Side-chain substitutions in a minibinder against a HigA antidote protein

The starting design is a 93-residue minibinder that rests its first and third helices against a HigA family addiction module antidote protein from Enterobacterales. Nothing here is measured in a laboratory: both the structures and the effects of substitutions are computed.

Target: MTKHMPPHPGRYISDEMKHLNISLRVLARALDVSPSTIGRVVEGSAAVTPRMAVRLANVIGNTPEMWLRLQEAHSLAQAKQEIDLTRLTRLFTPVQHPHHV

Starting design: GEGEIVDVNEVGPFPALLRTRSYRSMLKRSLRLVVDAFNVSEEIAKEIASRALEALKRELKRKGIERLTLKDLQYRLMAHMFKLAKEHEAANA

Predicted structure:
């Protein structure tokens, strides 16, 4: 299985805005949020919340669950890149045997 | 919005070359979303999409929906693809 780094959901929102030929202001009005609120999501500086996922699904498509899954995939991949696992302490005993290297 | 009308008989896992540019673009975008969200290969995403399109066609016929907009088709397709992608994920966990 190939390693994969999914982009922030904001990229897909930006792509949809281009496809629909609409501005951020038009999108914000359709979503019933401020332009700054949706702008942060589009820029990747704010996460897609469940409330935003419902709004996005009803305005530009997909499903709320898919929007949340895209956010989860991005955030998890980013965390796995940033966190040094060797500094963590396991507090449970794994069932599988130590890997032979 | 995609206001293009799609006939239910045109819904299915047919080659993309037999579809309008808008339909093919919708499918390509939907595949990209599944690849990115579930970390699956394009080949697996295409298999999921094929099965999702078949399931969607059965749903539309069962509900008596003979035509729908491309936007509504995408919404329904994504719901089927999401379900099948989750099942694939569980089976390969």
């Amino acid at each position: 299985m190939t390693k994969h780094m999914p982009p922030h959901p904001g990229r897909y929102i930006s792509d949809e805005m281009k496809h629909l030929n609409i501005s951020l202001r038009v999108l914000a009005r359709a979503l019933d949020v401020s332009p700054s609120t949706i702008g942060r999501v589009v820029e990747g500086s704010a996460a897609v919340t469940p409330r935003m996922a419902v709004r996005l699904a009803n305005v530009i498509g997909n499903t709320p669950e898919m929007w949340l899954r895209l956010q989860e995939a991005h955030s998890l991949a980013q965390a796995k890149q940033e966190i040094d696992l060797t500094r963590l302490t396991r507090l449970f005993t794994p069932v599988q045997h130590p890997h032979h290297v | 919005g995609e206001g293009e009308i799609v006939d239910v008989n045109e819904v299915g896992p047919f080659p993309a070359l037999l579809r309008t540019r808008s339909y093919r673009s919708m499918l390509k975008r939907s595949l990209r979303l599944v690849v990115d969200a579930f970390n699956v290969s394009e080949e697996i995403a295409k298999e999921i999409a094929s099965r999702a399109l078949e399931a969607l066609k059965r749903e539309l016929k069962r509900k008596g929906i003979e035509r729908l907009t491309l936007k509504d088709l995408q919404y329904r397709l994504m719901a089927h693809m999401f379900k099948l992608a989750k099942e694939h994920e569980a089976a390969n966990a």

The binder's first helix lies along the target's His4, Tyr12, Asp15, His19, Arg69 and Leu70. Its third helix covers the target's Asn62, Thr63, Glu65 and Met66 and also reaches Arg69. Each variant is made from the best design so far, initially the starting design, and compared with it.

When glycine is introduced in place of Glu89, in the binder's third helix, predicted binding weakens. The glutamate forms a salt bridge with the target's Arg69, whereas glycine makes no steady contact. Elsewhere, the binder's Arg29 comes away from the target's His19. Losing the charge pair is the likeliest cost, and Glu89 stays.

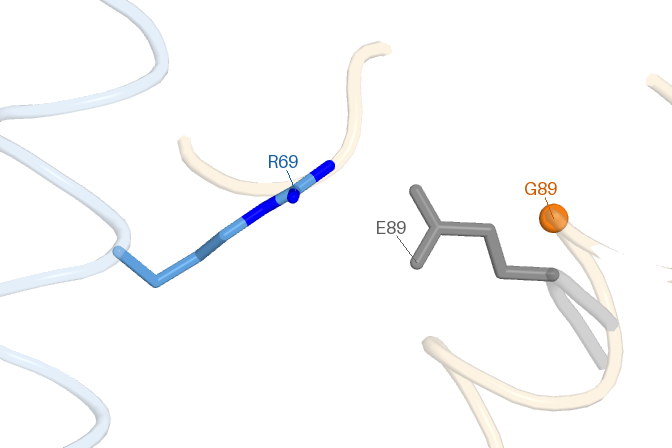
Glycine in place of Glu89 near the target's Arg69, with the old side chain in gray, the new in orange and target residues in blue. In every panel, a dashed line is a polar contact in that particular model; the description keeps to bonds found in a majority of the models.

The predicted affinity of the variant with isoleucine in place of Asn39 comes out about even with the best design so far. This binder loop residue trades contact with the target's His4 for contact with its Pro6, apparently an equal exchange. Asn39 is retained.

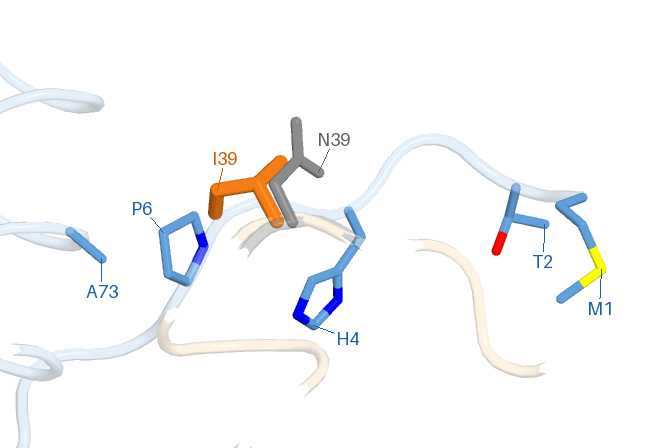
Isoleucine in place of Asn39, with the target's His4, Pro6 and Ala73.

Next is the binder carrying leucine in place of Asp36, which is predicted to underperform the best design so far. From the first helix, aspartate hydrogen-bonds to the target's His4 and Tyr12. Leucine still touches both and adds the target's Pro7, but this nonpolar contact seems not to repay the lost hydrogen bonds. Asp36 stays.

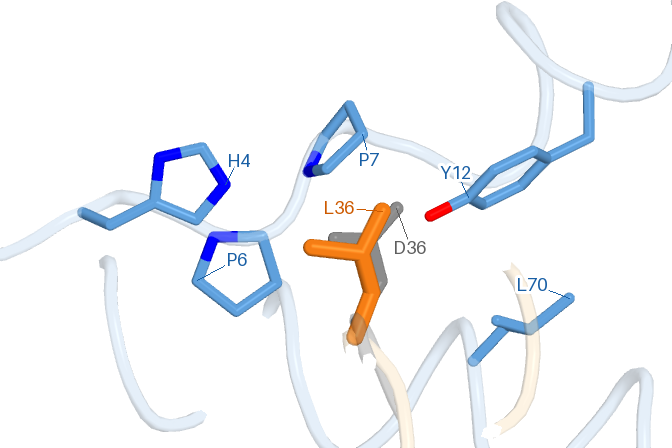
Leucine in place of Asp36, with the target's His4, Pro7 and Tyr12.

Versus the best design so far, serine in place of Val35 is expected to bind about equally well. This first-helix valine only grazes the target's His4, and serine has no lasting contact, so little seems to be at stake. The substitution is not kept.

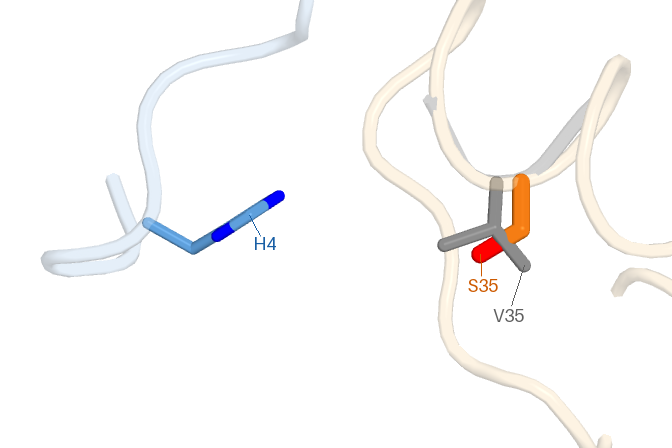
Serine in place of Val35, with the target's His4.

For isoleucine in place of Arg29, the takeaway is that modelled binding deteriorates. The long arginine extends from the first helix to lie against the target's His19. The shorter, branched isoleucine merely brushes the target's Glu16 and Asn62, suggesting that reach matters here. Arg29 remains.

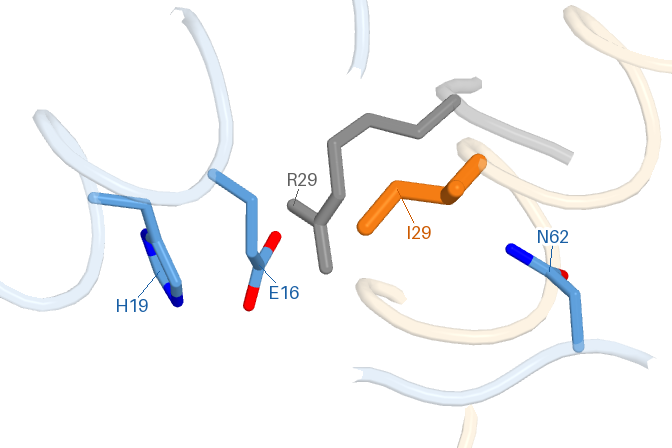
Isoleucine in place of Arg29, with the target's Glu16, His19 and Asn62.

When glutamine is put in place of Ala37, predicted binding is greatly weakened. This first-helix alanine nestles against the target's Leu70 while its backbone hydrogen-bonds to the target's Arg69. The variant cannot be placed reliably on the target, so its contacts are unknown, but so close an approach probably leaves no room for glutamine. It is discarded.

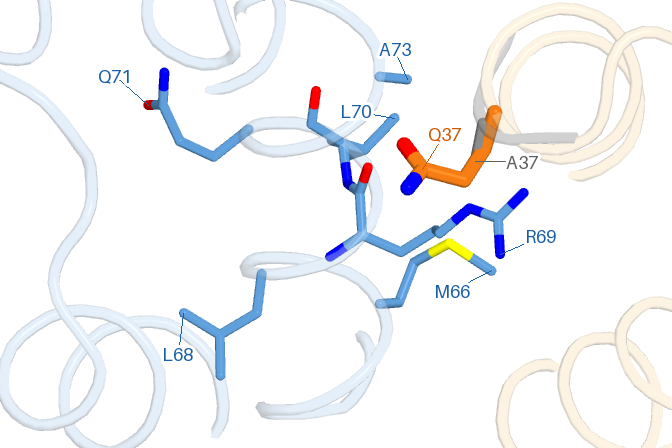
Glutamine in place of Ala37, laid onto the earlier design's pose, with the target's Met66, Arg69, Leu70 and Ala73.

With glutamine in place of Asp36, computed affinity falls behind that of the best design so far. No dependable binding arrangement emerges to show whether the hydrogen bonds to the target's His4 and Tyr12 survive. Since both leucine and polar glutamine fall short, aspartate's length or charge may be what suits this spot, and it stays.

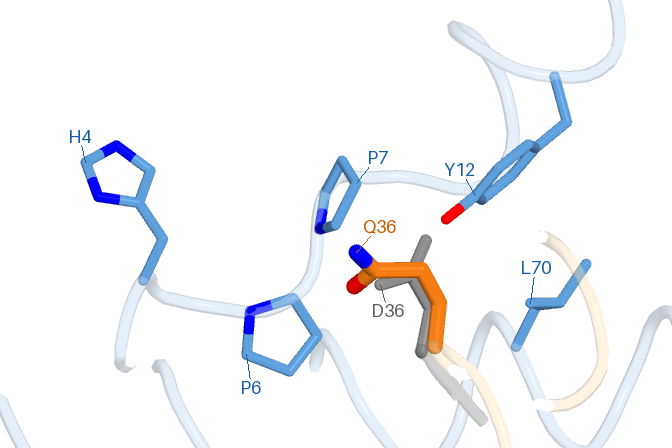
Glutamine in place of Asp36, with the target's His4, Pro7 and Tyr12.

The binder carrying serine in place of Ala79 roughly matches the best design so far in predicted binding. Either small side chain only skims the target's Thr63 from the third helix, and the added hydroxyl finds no new partner on the target. Alanine is retained.

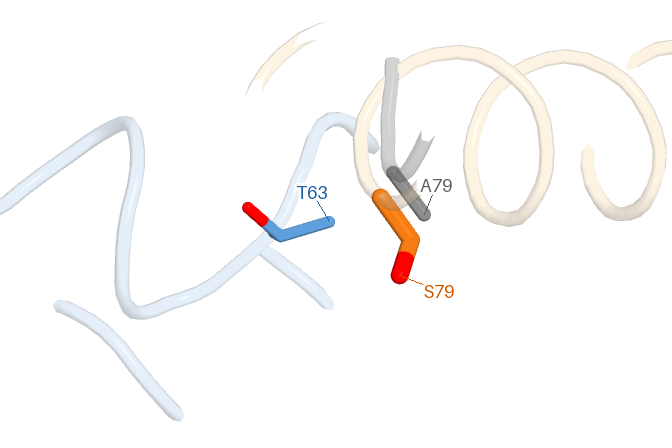
Serine in place of Ala79, with the target's Thr63.

Against the best design so far, asparagine in place of Phe82 is predicted to bind worse. The third-helix ring spreads across the target's Glu65, Met66 and Arg69. The variant's position on the target is uncertain, but a small polar amide is unlikely to cover the methionine and the neighboring side-chain carbons as well. Phe82 stays.

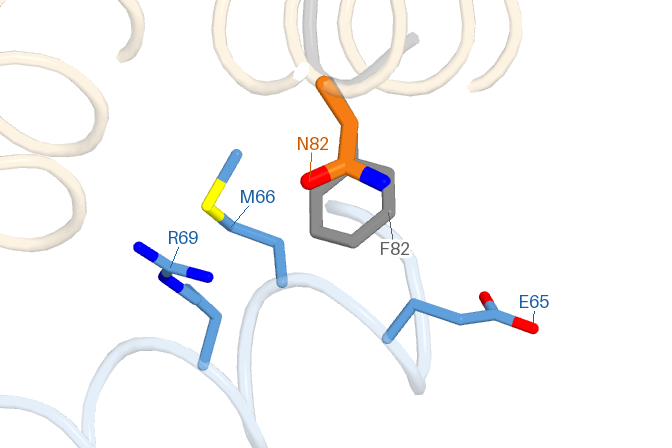
Asparagine in place of Phe82, with the target's Glu65, Met66 and Arg69.

The result for lysine in place of Tyr75 is that predicted binding improves greatly. Tyrosine, in the third helix, leans on the target's Asn62 and Thr63. Lysine instead runs past the target's Gly61 and hydrogen-bonds to the backbone of its Ala57, near a helix end where carbonyl oxygens tend to welcome a positive charge. The binder's Gln74 also gains a hydrogen bond to the backbone of the target's Asn62, and the binder's Met78 meets the target's Thr63, suggesting that the whole helix sits better. Lys75 is carried forward.

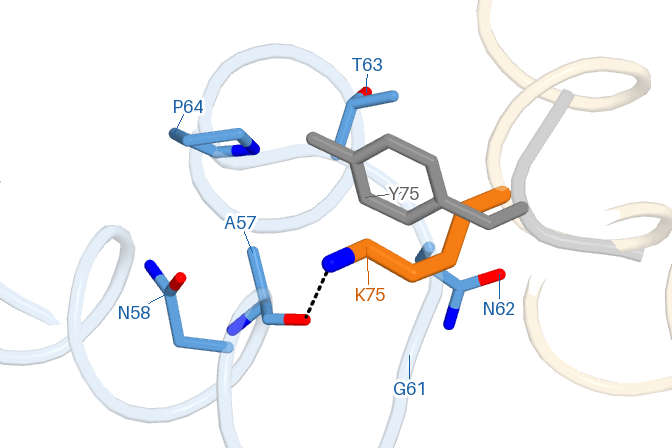
Lysine in place of Tyr75, with the target's Ala57, Gly61, Asn62 and Thr63.

When glycine is introduced in place of Ala37 in this Lys75 design, modelled binding improves. The backbone hydrogen bond to the target's Arg69 persists. Contact with the target's Leu70 is lost, but the binder's neighboring Phe38 now reaches the target's Met66. Removing the methyl group may let the helix settle closer, consistent with the poor showing of bulky glutamine. Gly37 is kept.

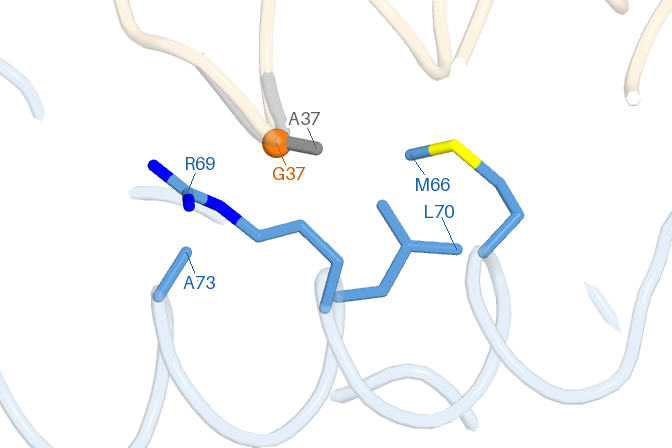
Glycine in place of Ala37, with the target's Met66, Arg69 and Leu70.

The expected affinity of the variant with glutamine in place of Glu89 comes out behind the best design so far. Glutamine has nearly the same shape but no charge, and the salt bridge to the target's Arg69 dwindles to a glancing touch. Together with the glycine result at this position, that points to the negative charge as the useful feature. Glu89 stays.

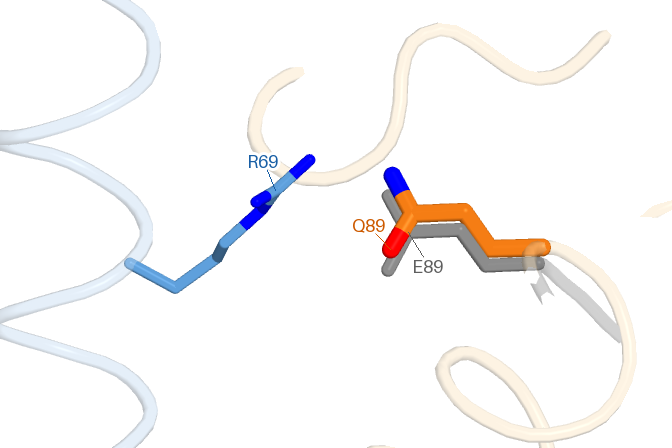
Glutamine in place of Glu89, with the target's Arg69.

The binder carrying phenylalanine in place of Lys71 is predicted to outperform the best design so far. In that design, this third-helix lysine hydrogen-bonds to the backbone of the target's Val59 and touches its Ile60. Phenylalanine gives up the bond but lies across the target's Val59, Ile60 and Gly61. Covering this nonpolar patch appears to be worth more, and Phe71 is carried forward.

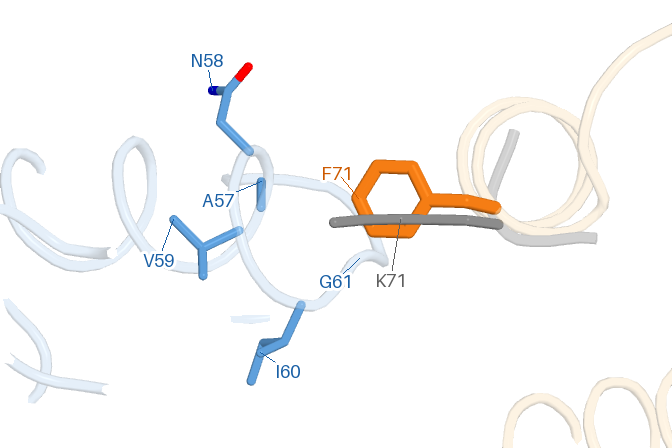
Phenylalanine in place of Lys71, with the target's Val59, Ile60 and Gly61.

Compared with the best design so far, arginine in place of Leu33 is computed to bind worse. The first-helix leucine sits among the target's Tyr12, Met66 and Leu70. Arginine gains a salt bridge with the target's Glu16 but loses Met66, and the charge pair probably cannot offset a poorer fit in hydrophobic surroundings. Leu33 remains.

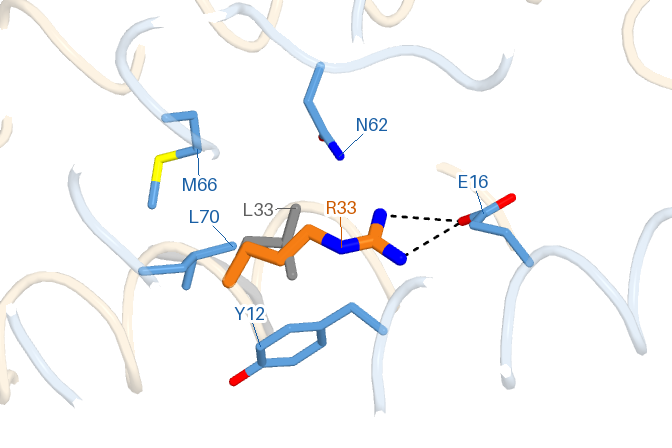
Arginine in place of Leu33, with the target's Tyr12, Glu16, Met66 and Leu70.

For glutamine in place of Phe38, the upshot is that predicted binding deteriorates sharply. The ring at the end of the first helix presses against the target's Met66 and Arg69. The variant yields no trustworthy complex, so the loss of that broad nonpolar surface is only a likely explanation. Phe38 stays.

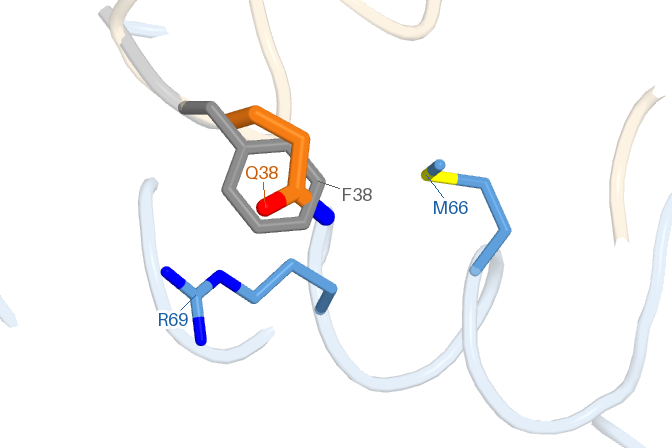
Glutamine in place of Phe38, with the target's Met66 and Arg69.

When aspartate is put in place of Leu33, modelled binding is severely weakened. Aspartate still touches the target's Met66 and Leu70 and hydrogen-bonds to its Asn62, but loses its Tyr12. The binder's Glu2 and Arg29 also lose their hydrogen bonds to the target's His19. With both charges faring worse, the site seems to prefer a nonpolar side chain, and leucine is retained.

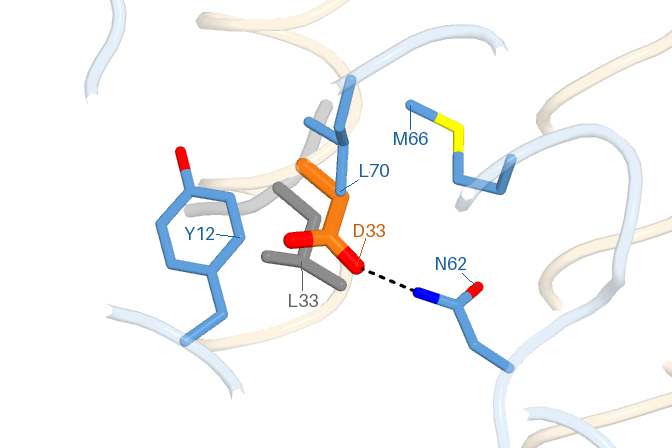
Aspartate in place of Leu33, with the target's Tyr12, Asn62, Met66 and Leu70.

The best design overall carries glycine in place of Ala37, phenylalanine in place of Lys71 and lysine in place of Tyr75. Its interface is modelled with confidence, and it is predicted to bind far better than the starting design.

Final design: GEGEIVDVNEVGPFPALLRTRSYRSMLKRSLRLVVDGFNVSEEIAKEIASRALEALKRELKRKGIERLTLFDLQKRLMAHMFKLAKEHEAANA

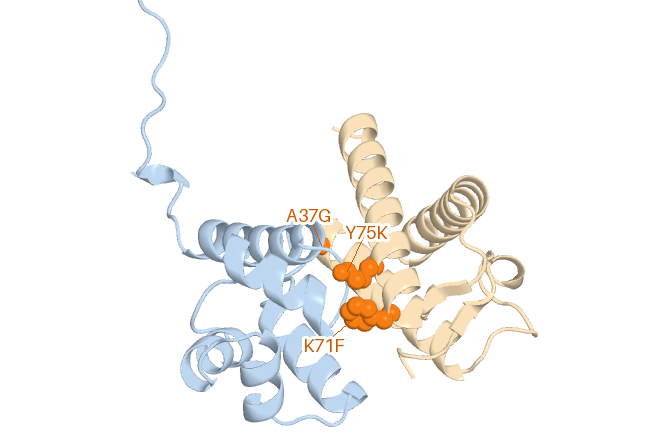
The whole final complex, with the target in pale blue, the binder in pale orange and the side chains that differ from the start as orange spheres.

Against this target, the predictions favor a hydrophobic center, with the binder's Leu33, Phe38 and Phe82 gathered around the target's Met66, and as little side chain as possible at binder position 37. Along the target's stretch from Ala57 to Gly61, they favor an aromatic ring at binder position 71 and a lysine at 75 that can reach the target's backbone. Around the center, they favor specific polar partners: the binder's Asp36 for the target's Tyr12, its long Arg29 for the target's His19, and its negatively charged Glu89 for the target's Arg69. Binder positions 35, 39 and 79 appear indifferent to the one substitution tried at each. The things to avoid are bulk at 37, charged or polar side chains in the hydrophobic center, and neutral replacements for the charged residues at 29, 36 and 89.